# Substitutions in a minibinder against a C-type lectin domain-containing protein

The target is a C-type lectin domain-containing protein from Percomorphaceae.

Target sequence: MKSLTFLISALLVLGSADGENDSFVIVKVISDSASGLSCHHGWTPYGSRCFLYVPARLTWTSAEKFCLSMKANLASVHSYSEHLAIQRMIANVAHANFPAWLGGSDCQREGTWLWSDGTSFNYRYDGVFNNVGGNQHCLHMNFGSANIWNDLQCSHTLPFVCAKKRRTYG

Starting binder sequence: SSEEEMIEFYKEVMDVTLNVFEEDLTGGPEGIQKIIDFMEKFLVQESPKMRKKLIKIFKKKIEERRKELQ

Predicted starting complex, target first:
């Protein structure tokens, strides 16, 4: 499988006389198809998931409903590399590190963080989780000049990130 | 085509947007402008020609939905 994928990709790149852009597009499409990893138009692939940055502002609950209507959830984050990939996507689209809702909340029990997509809250990037409790129950990224994670009142409006699995067909 | 798939993606976003902003659809001109502003932020990356085309489609969808609600 790996060998066949590389051979096809290499052949197509060699056949392109007119531009690296055309070659990059062809290689990307073939590679995604061969691995079974593809995202619909508008979605950014990373790992086994597809991500969508929505540059307009909603409350956390309205953002989650928006993502659900797109057959997704507000994004969970499970590694430093995944955090960076989402951050790069935002920077590429917006040309800035705007704050963005993620799928984390501790609304059910303060201090107990859960992802809205039901996955384990098994990773935490640097953030301000360590102070003011009580009314800041929703998670966003790109807070402050250090672009860290922050808890915020869920009624605030922010841009947001949706995520869904790649393998969803149908 | 790639353009057709992109247009279908934005049509899905438009329908979701109108559901989220249903109350603003009945709130008069200010509500309608709020909805248009939301979609325009989504379209910032697209070419001026594509943005104009998609906003035209969106305004048609807004009018259709307003008729259904009134």
């Amino acid at each position: 499988m790996k060998s066949l994928t590389f051979l096809i990709s290499a052949l197509l790149v060699l056949g392109s006389a007119d531009g690296e852009n055309d070659s990059f597009v062809i290689v990307k499409v073939i590679s995604d198809s061969a691995s079974g990893l593809s995202c619909h138009h508008g979605w950014t692939p990373y790992g086994s998931r597809c991500f969508l940055y929505v540059p307009a502002r909603l409350t956390w609950t309205s953002a989650e409903k928006f993502c659900l209507s797109m057959k997704a959830n507000l994004a969970s984050v499970h590694s430093y590399s995944e955090h960076l990939a989402i951050q790069r996507m935002i920077a590429n689209v917006a040309h800035a590190n705007f704050p963005a809702w993620l799928g984390g909340s501790d609304c059910q029990r303060e201090g107990t963080w859960l992802w809205s997509d039901g996955t384990s809250f098994n990773y935490r990037y640097d953030g301000v989780f360590n102070n003011v409790g009580g009314n800041q129950h929703c998670l966003h990224m790109n807070f402050g000049s250090a672009n860290i994670w922050n808890d915020l009142q869920c009624s605030h409006t922010l841009p947001f990130v949706c995520a869904k699995k790649r393998r969803t067909y149908g | 085509s790639s353009e057709e798939e992109m247009i279908e993606f934005y049509k899905e976003v438009m329908d979701v947007t109108l559901n989220v902003f249903e109350e603003d659809l009945t709130g008069g001109p200010e509500g309608i402008q709020k909805i248009i502003d939301f979609m325009e932020k989504f379209l910032v990356q697209e070419s001026p020609k594509m943005r104009k085309k998609l906003i035209k489609i969106f305004k048609k969808k807004i009018e259709e939905r307003r008729k259904e609600l009134q």

All structures and effects on binding described here are computed, and none has been tested by experiment.

## Step 1: V16L

With V16L, predicted affinity falls far below that of the starting design. V16, in the binder's first helix, rests against target residues F66, S69 and M70. Leucine is also hydrophobic but reaches farther, and the variant cannot be placed reliably on the target. The likely reason is that there is too little room for it here.

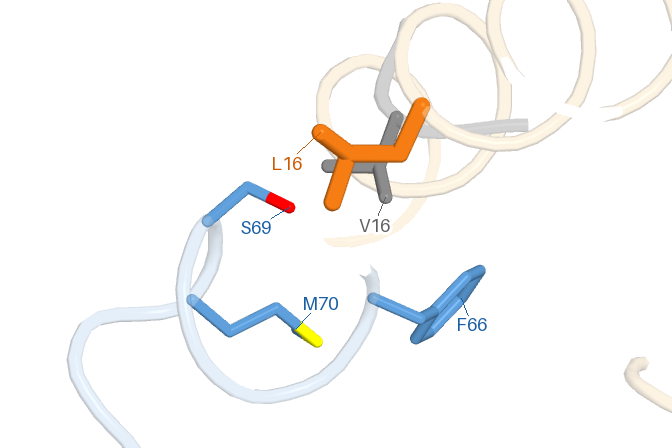
V16L beside target F66, S69 and M70, with the old side chain in gray, the new one in orange and the target's residues in blue. Only one of the repeated predictions is pictured each time, with dashes for its possible hydrogen bonds; only those that persist from model to model count as bonds in the text.

## Step 2: F9I

F9I, again made in the starting design, is predicted to be severely damaging. F9 extends from the first helix to meet target H41, G42, L52 and M70, whereas the isoleucine variant has no dependable bound model. Hydrophobicity alone seems insufficient: a branched aliphatic group probably cannot cover the surface that a broad, flat ring does.

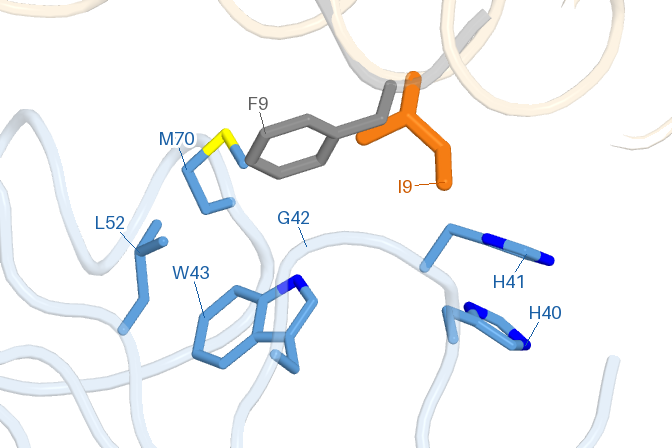
F9I, with the variant laid onto the earlier design's pose, near target H41, G42, W43, L52 and M70.

## Step 3: V13M

Predicted binding is reduced by V13M, so valine stays. V13, in the first helix, contacts target M70, and methionine reaches L52 and F66 as well. Meanwhile, binder F42 loses its contact with target L52. The longer side chain may be competing with a neighbor for the same surface, which would offset what it gains.

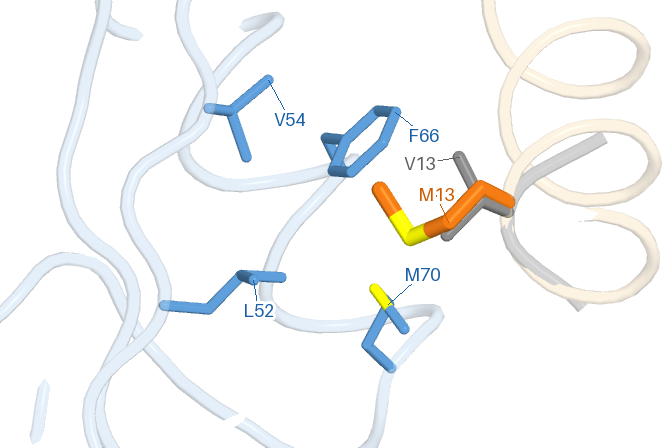
V13M with target L52, V54, F66 and M70.

## Step 4: T17I

T17I leaves predicted binding essentially unchanged and is not carried forward. Threonine at this first-helix position only grazes target F66, and isoleucine does the same, while binder F42 loses touch with target L52. A more hydrophobic side chain apparently offers little when it engages the target no more closely.

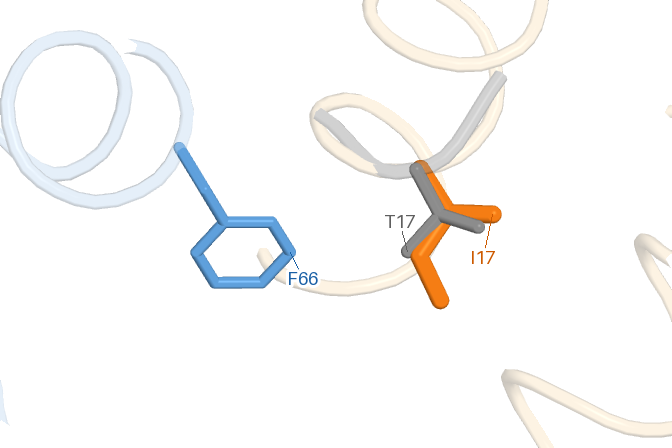
T17I next to target F66.

## Step 5: S2Y

S2Y is predicted to be tolerated, with no real gain. S2, at the beginning of the first helix, has no consistent target partner. Tyrosine reaches target H41, but the contact between binder F42 and target L52 disappears. The two changes may cancel, or both may matter little. The starting design remains the best design so far.

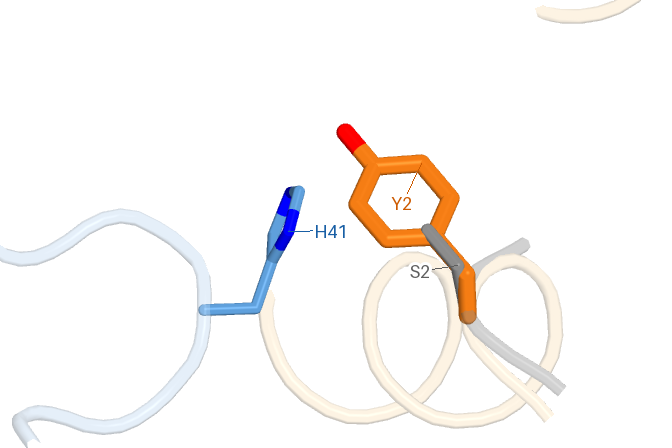
S2Y beside target H41.

## Step 6: F9R

The F9R variant is expected to be a much weaker binder. Where phenylalanine lies against target H41, G42, L52 and M70, arginine yields no convincing bound arrangement. It has ample length, but its flexible chain and charged tip are probably a poor match for the nonpolar leucine and methionine in this patch.

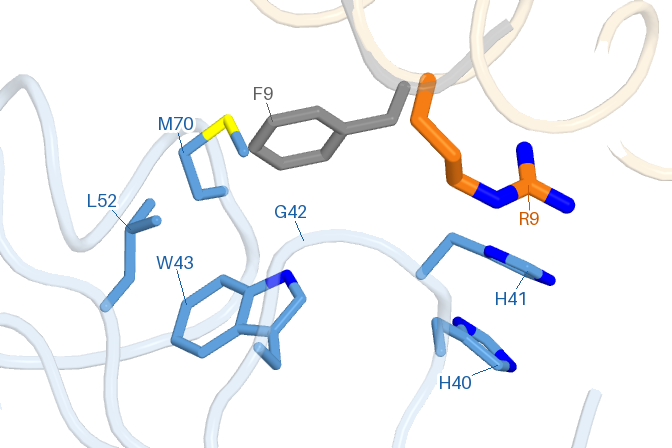
F9R, with the variant superimposed on the earlier design's pose, near target H41, G42, W43, L52 and M70.

## Step 7: F9D

F9D is computed to be strongly unfavorable. The position of the binder again becomes uncertain, so no contacts can be assigned to aspartate. It is much shorter than phenylalanine, and burying its charge against target L52 and M70 would be costly. Aliphatic, basic and acidic replacements all fare badly, suggesting that the aromatic ring of binder F9 matters.

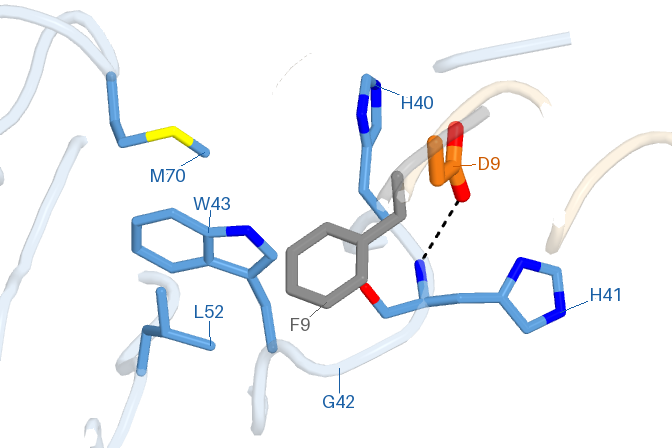
F9D with target H40, H41, G42, W43, L52 and M70.

## Step 8: M6T

Predicted affinity rises with M6T. In the first helix, M6 makes only glancing contact with target H41, while threonine forms a hydrogen bond to it. A short side chain bearing a hydroxyl group plausibly suits this polar loop residue better than a long, flexible, nonpolar one. The M6T variant becomes the best design so far and the basis for the next substitution.

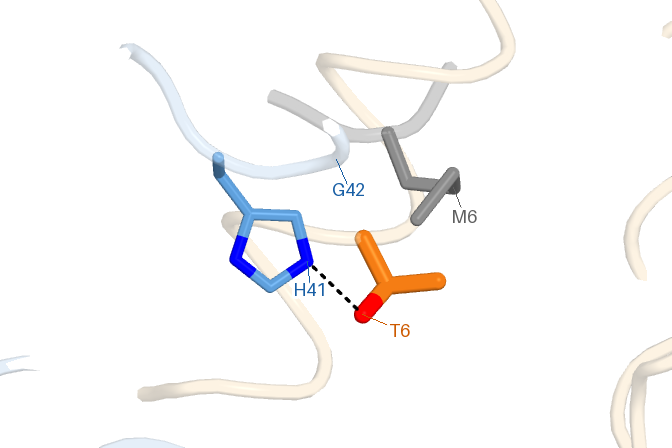
M6T beside target H41 and G42.

## Step 9: F38L

Adding F38L to the M6T design greatly reduces predicted binding. F38, in the binder's second helix, spans target A56, L58 and F66. Leucine keeps only A56, and binder K41 loses its own contact with that residue. The larger ring appears necessary to bridge the target loop carrying A56 and L58 and the helix carrying F66, and it is retained.

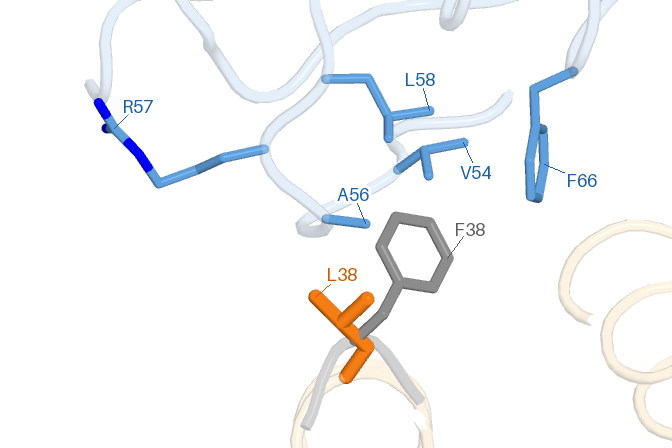
F38L with target V54, A56, R57, L58 and F66.

## Step 10: S1Y

S1Y makes predicted affinity fall sharply and is discarded. S1, at the binder's amino terminus, has no lasting contact with the target, whereas tyrosine lies against target H41. The contacts do not explain the loss, but they show that an added interaction is no guarantee of a better design.

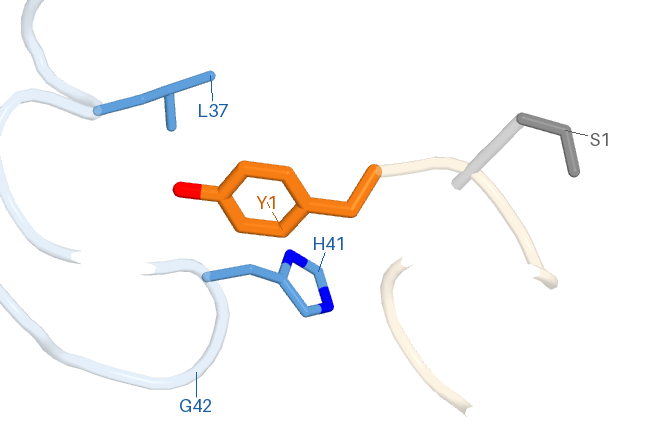
S1Y, with the old binder laid onto the new pose, near target L37, H41 and G42.

## Step 11: F42G

F42G is predicted to be highly damaging. In the best design so far, binder F42 sits in the second helix against target L52, V54 and P55. Glycine merely brushes P55, and a contact gained between binder V13 and target M70 does not compensate. Removing the side chain altogether may leave a gap, and glycine's flexibility may also loosen the helix.

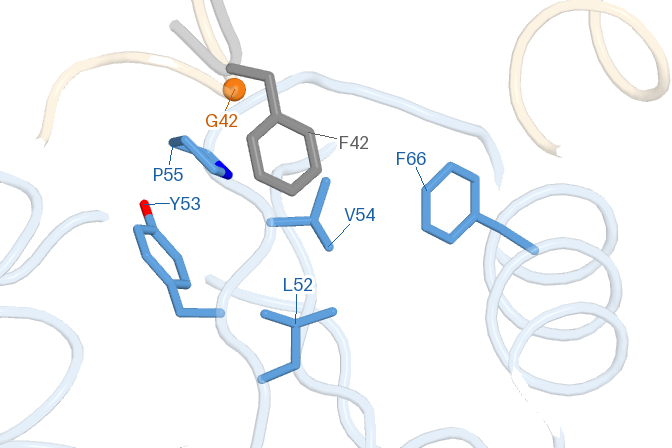
F42G with target L52, Y53, V54, P55 and F66.

## Step 12: V16A

V16A improves predicted binding. Alanine keeps valine's contacts with target F66 and M70 and gives up the one with S69. Nearby, binder N19 gains a hydrogen bond to target S69 and a backbone hydrogen bond with target K65, while binder V20 gains contact with target L58.

The smaller side chain probably lets the first helix settle closer to the target helix, which also fits the poor result with leucine. The best design so far is now M6T + V16A.

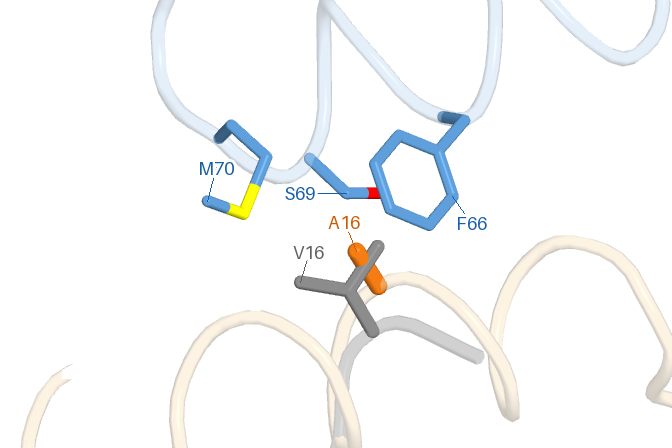
V16A against target F66, S69 and M70.

## Step 13: T17M

With T17M added, the design is expected to be a weaker binder than M6T + V16A. Methionine turns threonine's marginal contact with target F66 into a full one, but binder F38 loses its hold on that same ring. As in step 3, a long side chain seems to displace a useful neighbor. The tolerated isoleucine, by comparison, stays at the fringe of F66. Threonine is kept.

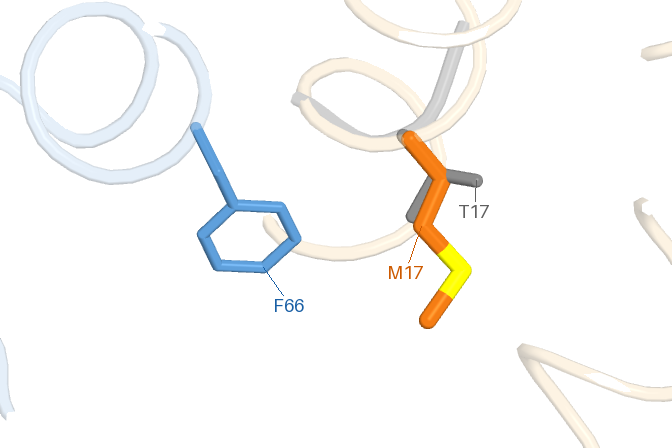
T17M next to target F66.

## Step 14: A16Q

Predicted affinity falls steeply with A16Q. Alanine fits against target F66 and M70, but with glutamine the modeling finds no trustworthy complex. A longer, polar side chain is presumably hard to accommodate in this tight, largely nonpolar spot. Leucine and glutamine differ in chemistry yet both fare badly, which points to size as the main constraint. Alanine stays.

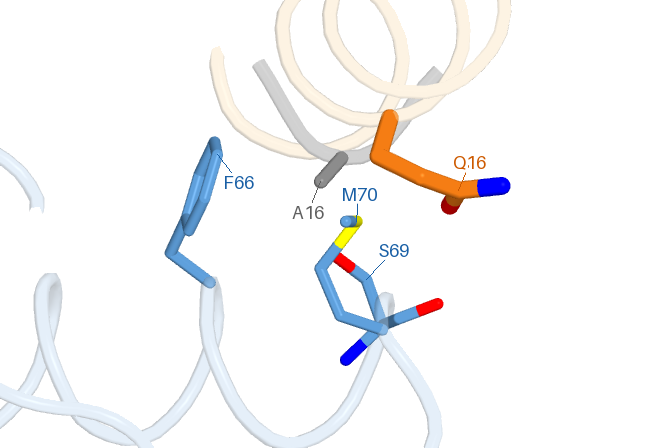
A16Q with target F66, S69 and M70.

## Step 15: V20S

V20S is computed to be unfavorable and is set aside. From the first helix, V20 nestles against target L58, K65 and F66. Serine only skims L58, S62 and F66, and the backbone hydrogen bond between binder N19 and target K65 is lost. Valine's methyl groups likely provide nonpolar packing that also steadies the adjacent polar interaction.

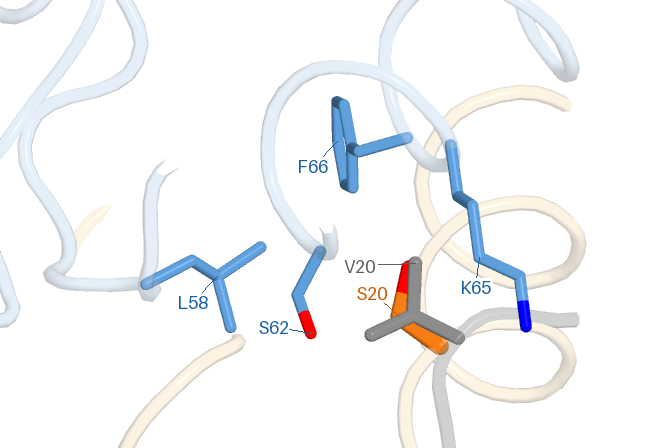
V20S among target L58, S62, K65 and F66.

## Step 16: F42V

F42V is predicted to be advantageous, making M6T + V16A + F42V the best design so far. Before the substitution, binder F42 presses against target V54 and P55. Valine makes only light contact with V54, P55 and A56, so the contacts alone do not account for the gain. One possibility is that a compact hydrophobic group fits more easily than the ring while supplying bulk and backbone restraint that glycine lacks.

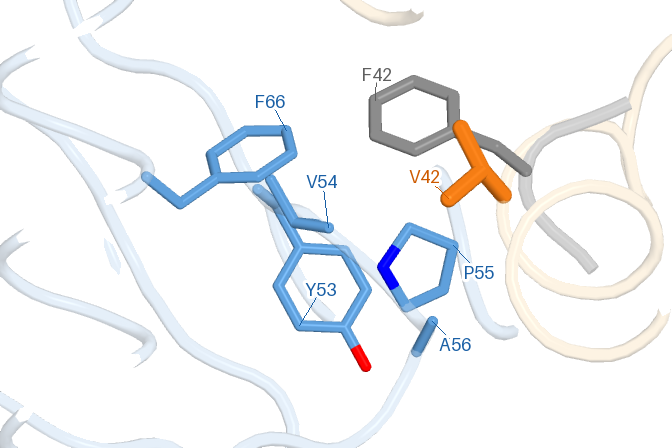
F42V with target Y53, V54, P55, A56 and F66.

## Step 17: Q45I

Predicted binding is about the same after Q45I. Q45, in the loop after the binder's second helix, lies against target V93 and hydrogen bonds to its backbone. Isoleucine preserves the packing, but its side chain cannot form that bond. Either the bond contributes little or the nonpolar contact makes up for it. The substitution is not adopted.

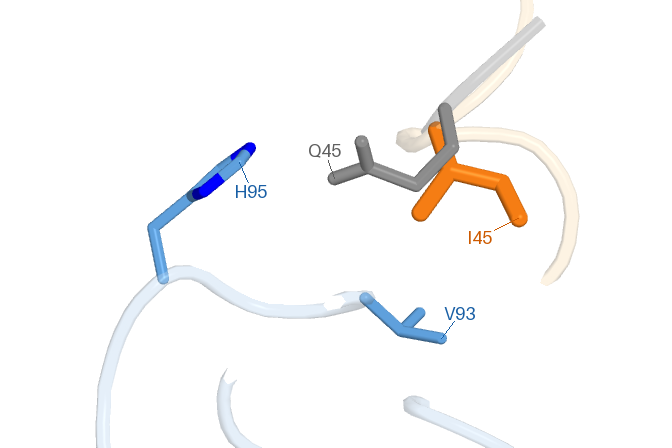
Q45I near target V93 and H95.

## Step 18: E12L

E12L is computed to be neutral, and glutamate is retained. Both side chains contact target M70 from the first helix. Elsewhere, binder V20 gains a contact with target S62 while binder F9 loses one with target W43. The charge at position 12 appears dispensable, perhaps because glutamate's methylene groups already provide the surface that M70 needs.

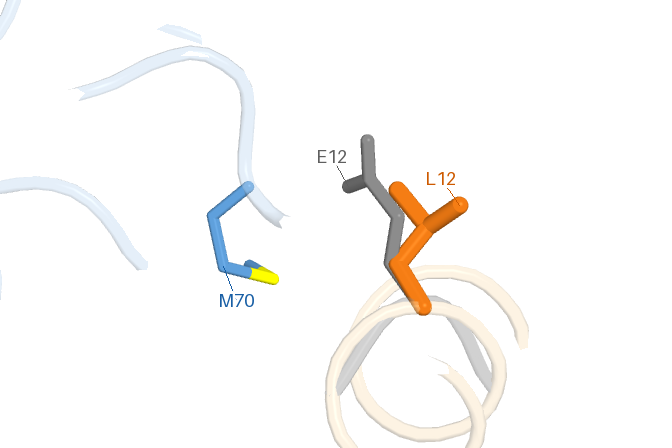
E12L beside target M70.

## Step 19: Q45F

Q45F is predicted to be tolerated but brings no clear benefit, so glutamine stays. Phenylalanine gives up the hydrogen bond to the backbone of target V93 and spreads over target P55, V93 and A94. With glutamine, isoleucine and phenylalanine all faring alike, this binder loop position seems permissive.

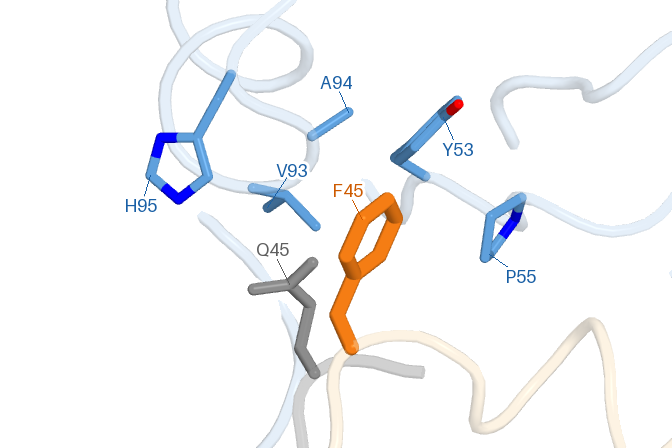
Q45F with target Y53, P55, V93, A94 and H95.

## The resulting design

The best design overall is M6T + V16A + F42V. Its predicted binding is far better than that of the starting design, and its interface is modeled with confidence.

Final binder sequence: SSEEETIEFYKEVMDATLNVFEEDLTGGPEGIQKIIDFMEKVLVQESPKMRKKLIKIFKKKIEERRKELQ

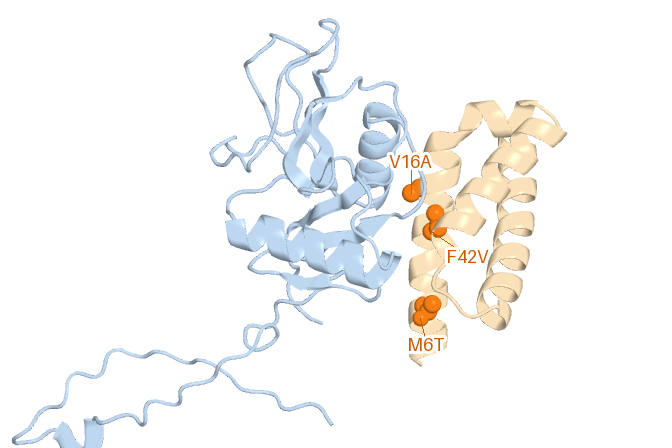
The whole final complex, with the target in pale blue, the binder in pale orange and the side chains changed by M6T + V16A + F42V as orange spheres.

## What this target wants from a binder

The predictions favor a mostly hydrophobic face built around two aromatic binder residues. F9 covers target H41, G42, W43 and L52, and F38 bridges target A56, L58 and F66. Every replacement tried at either position is predicted to be very damaging.

Against the target helix bearing F66 and M70, the models prefer small nonpolar side chains: valine at binder positions 13 and 20, and alanine at 16. Hydrogen bonds flank this patch, from binder T6 to target H41 and from binder N19 to target K65 and S69. At binder position 42, valine is favored over phenylalanine, while positions 2, 12 and 45 accept the hydrophobic or aromatic replacements tried without benefit.

The predictions argue against anything larger than valine at binder position 16, serine at 20, glycine at 42 and tyrosine at 1. They also disfavor methionine at 13 or 17, where new contacts come at a neighbor's expense. On this surface, they reward keeping the two aromatic anchors and surrounding them with compact side chains.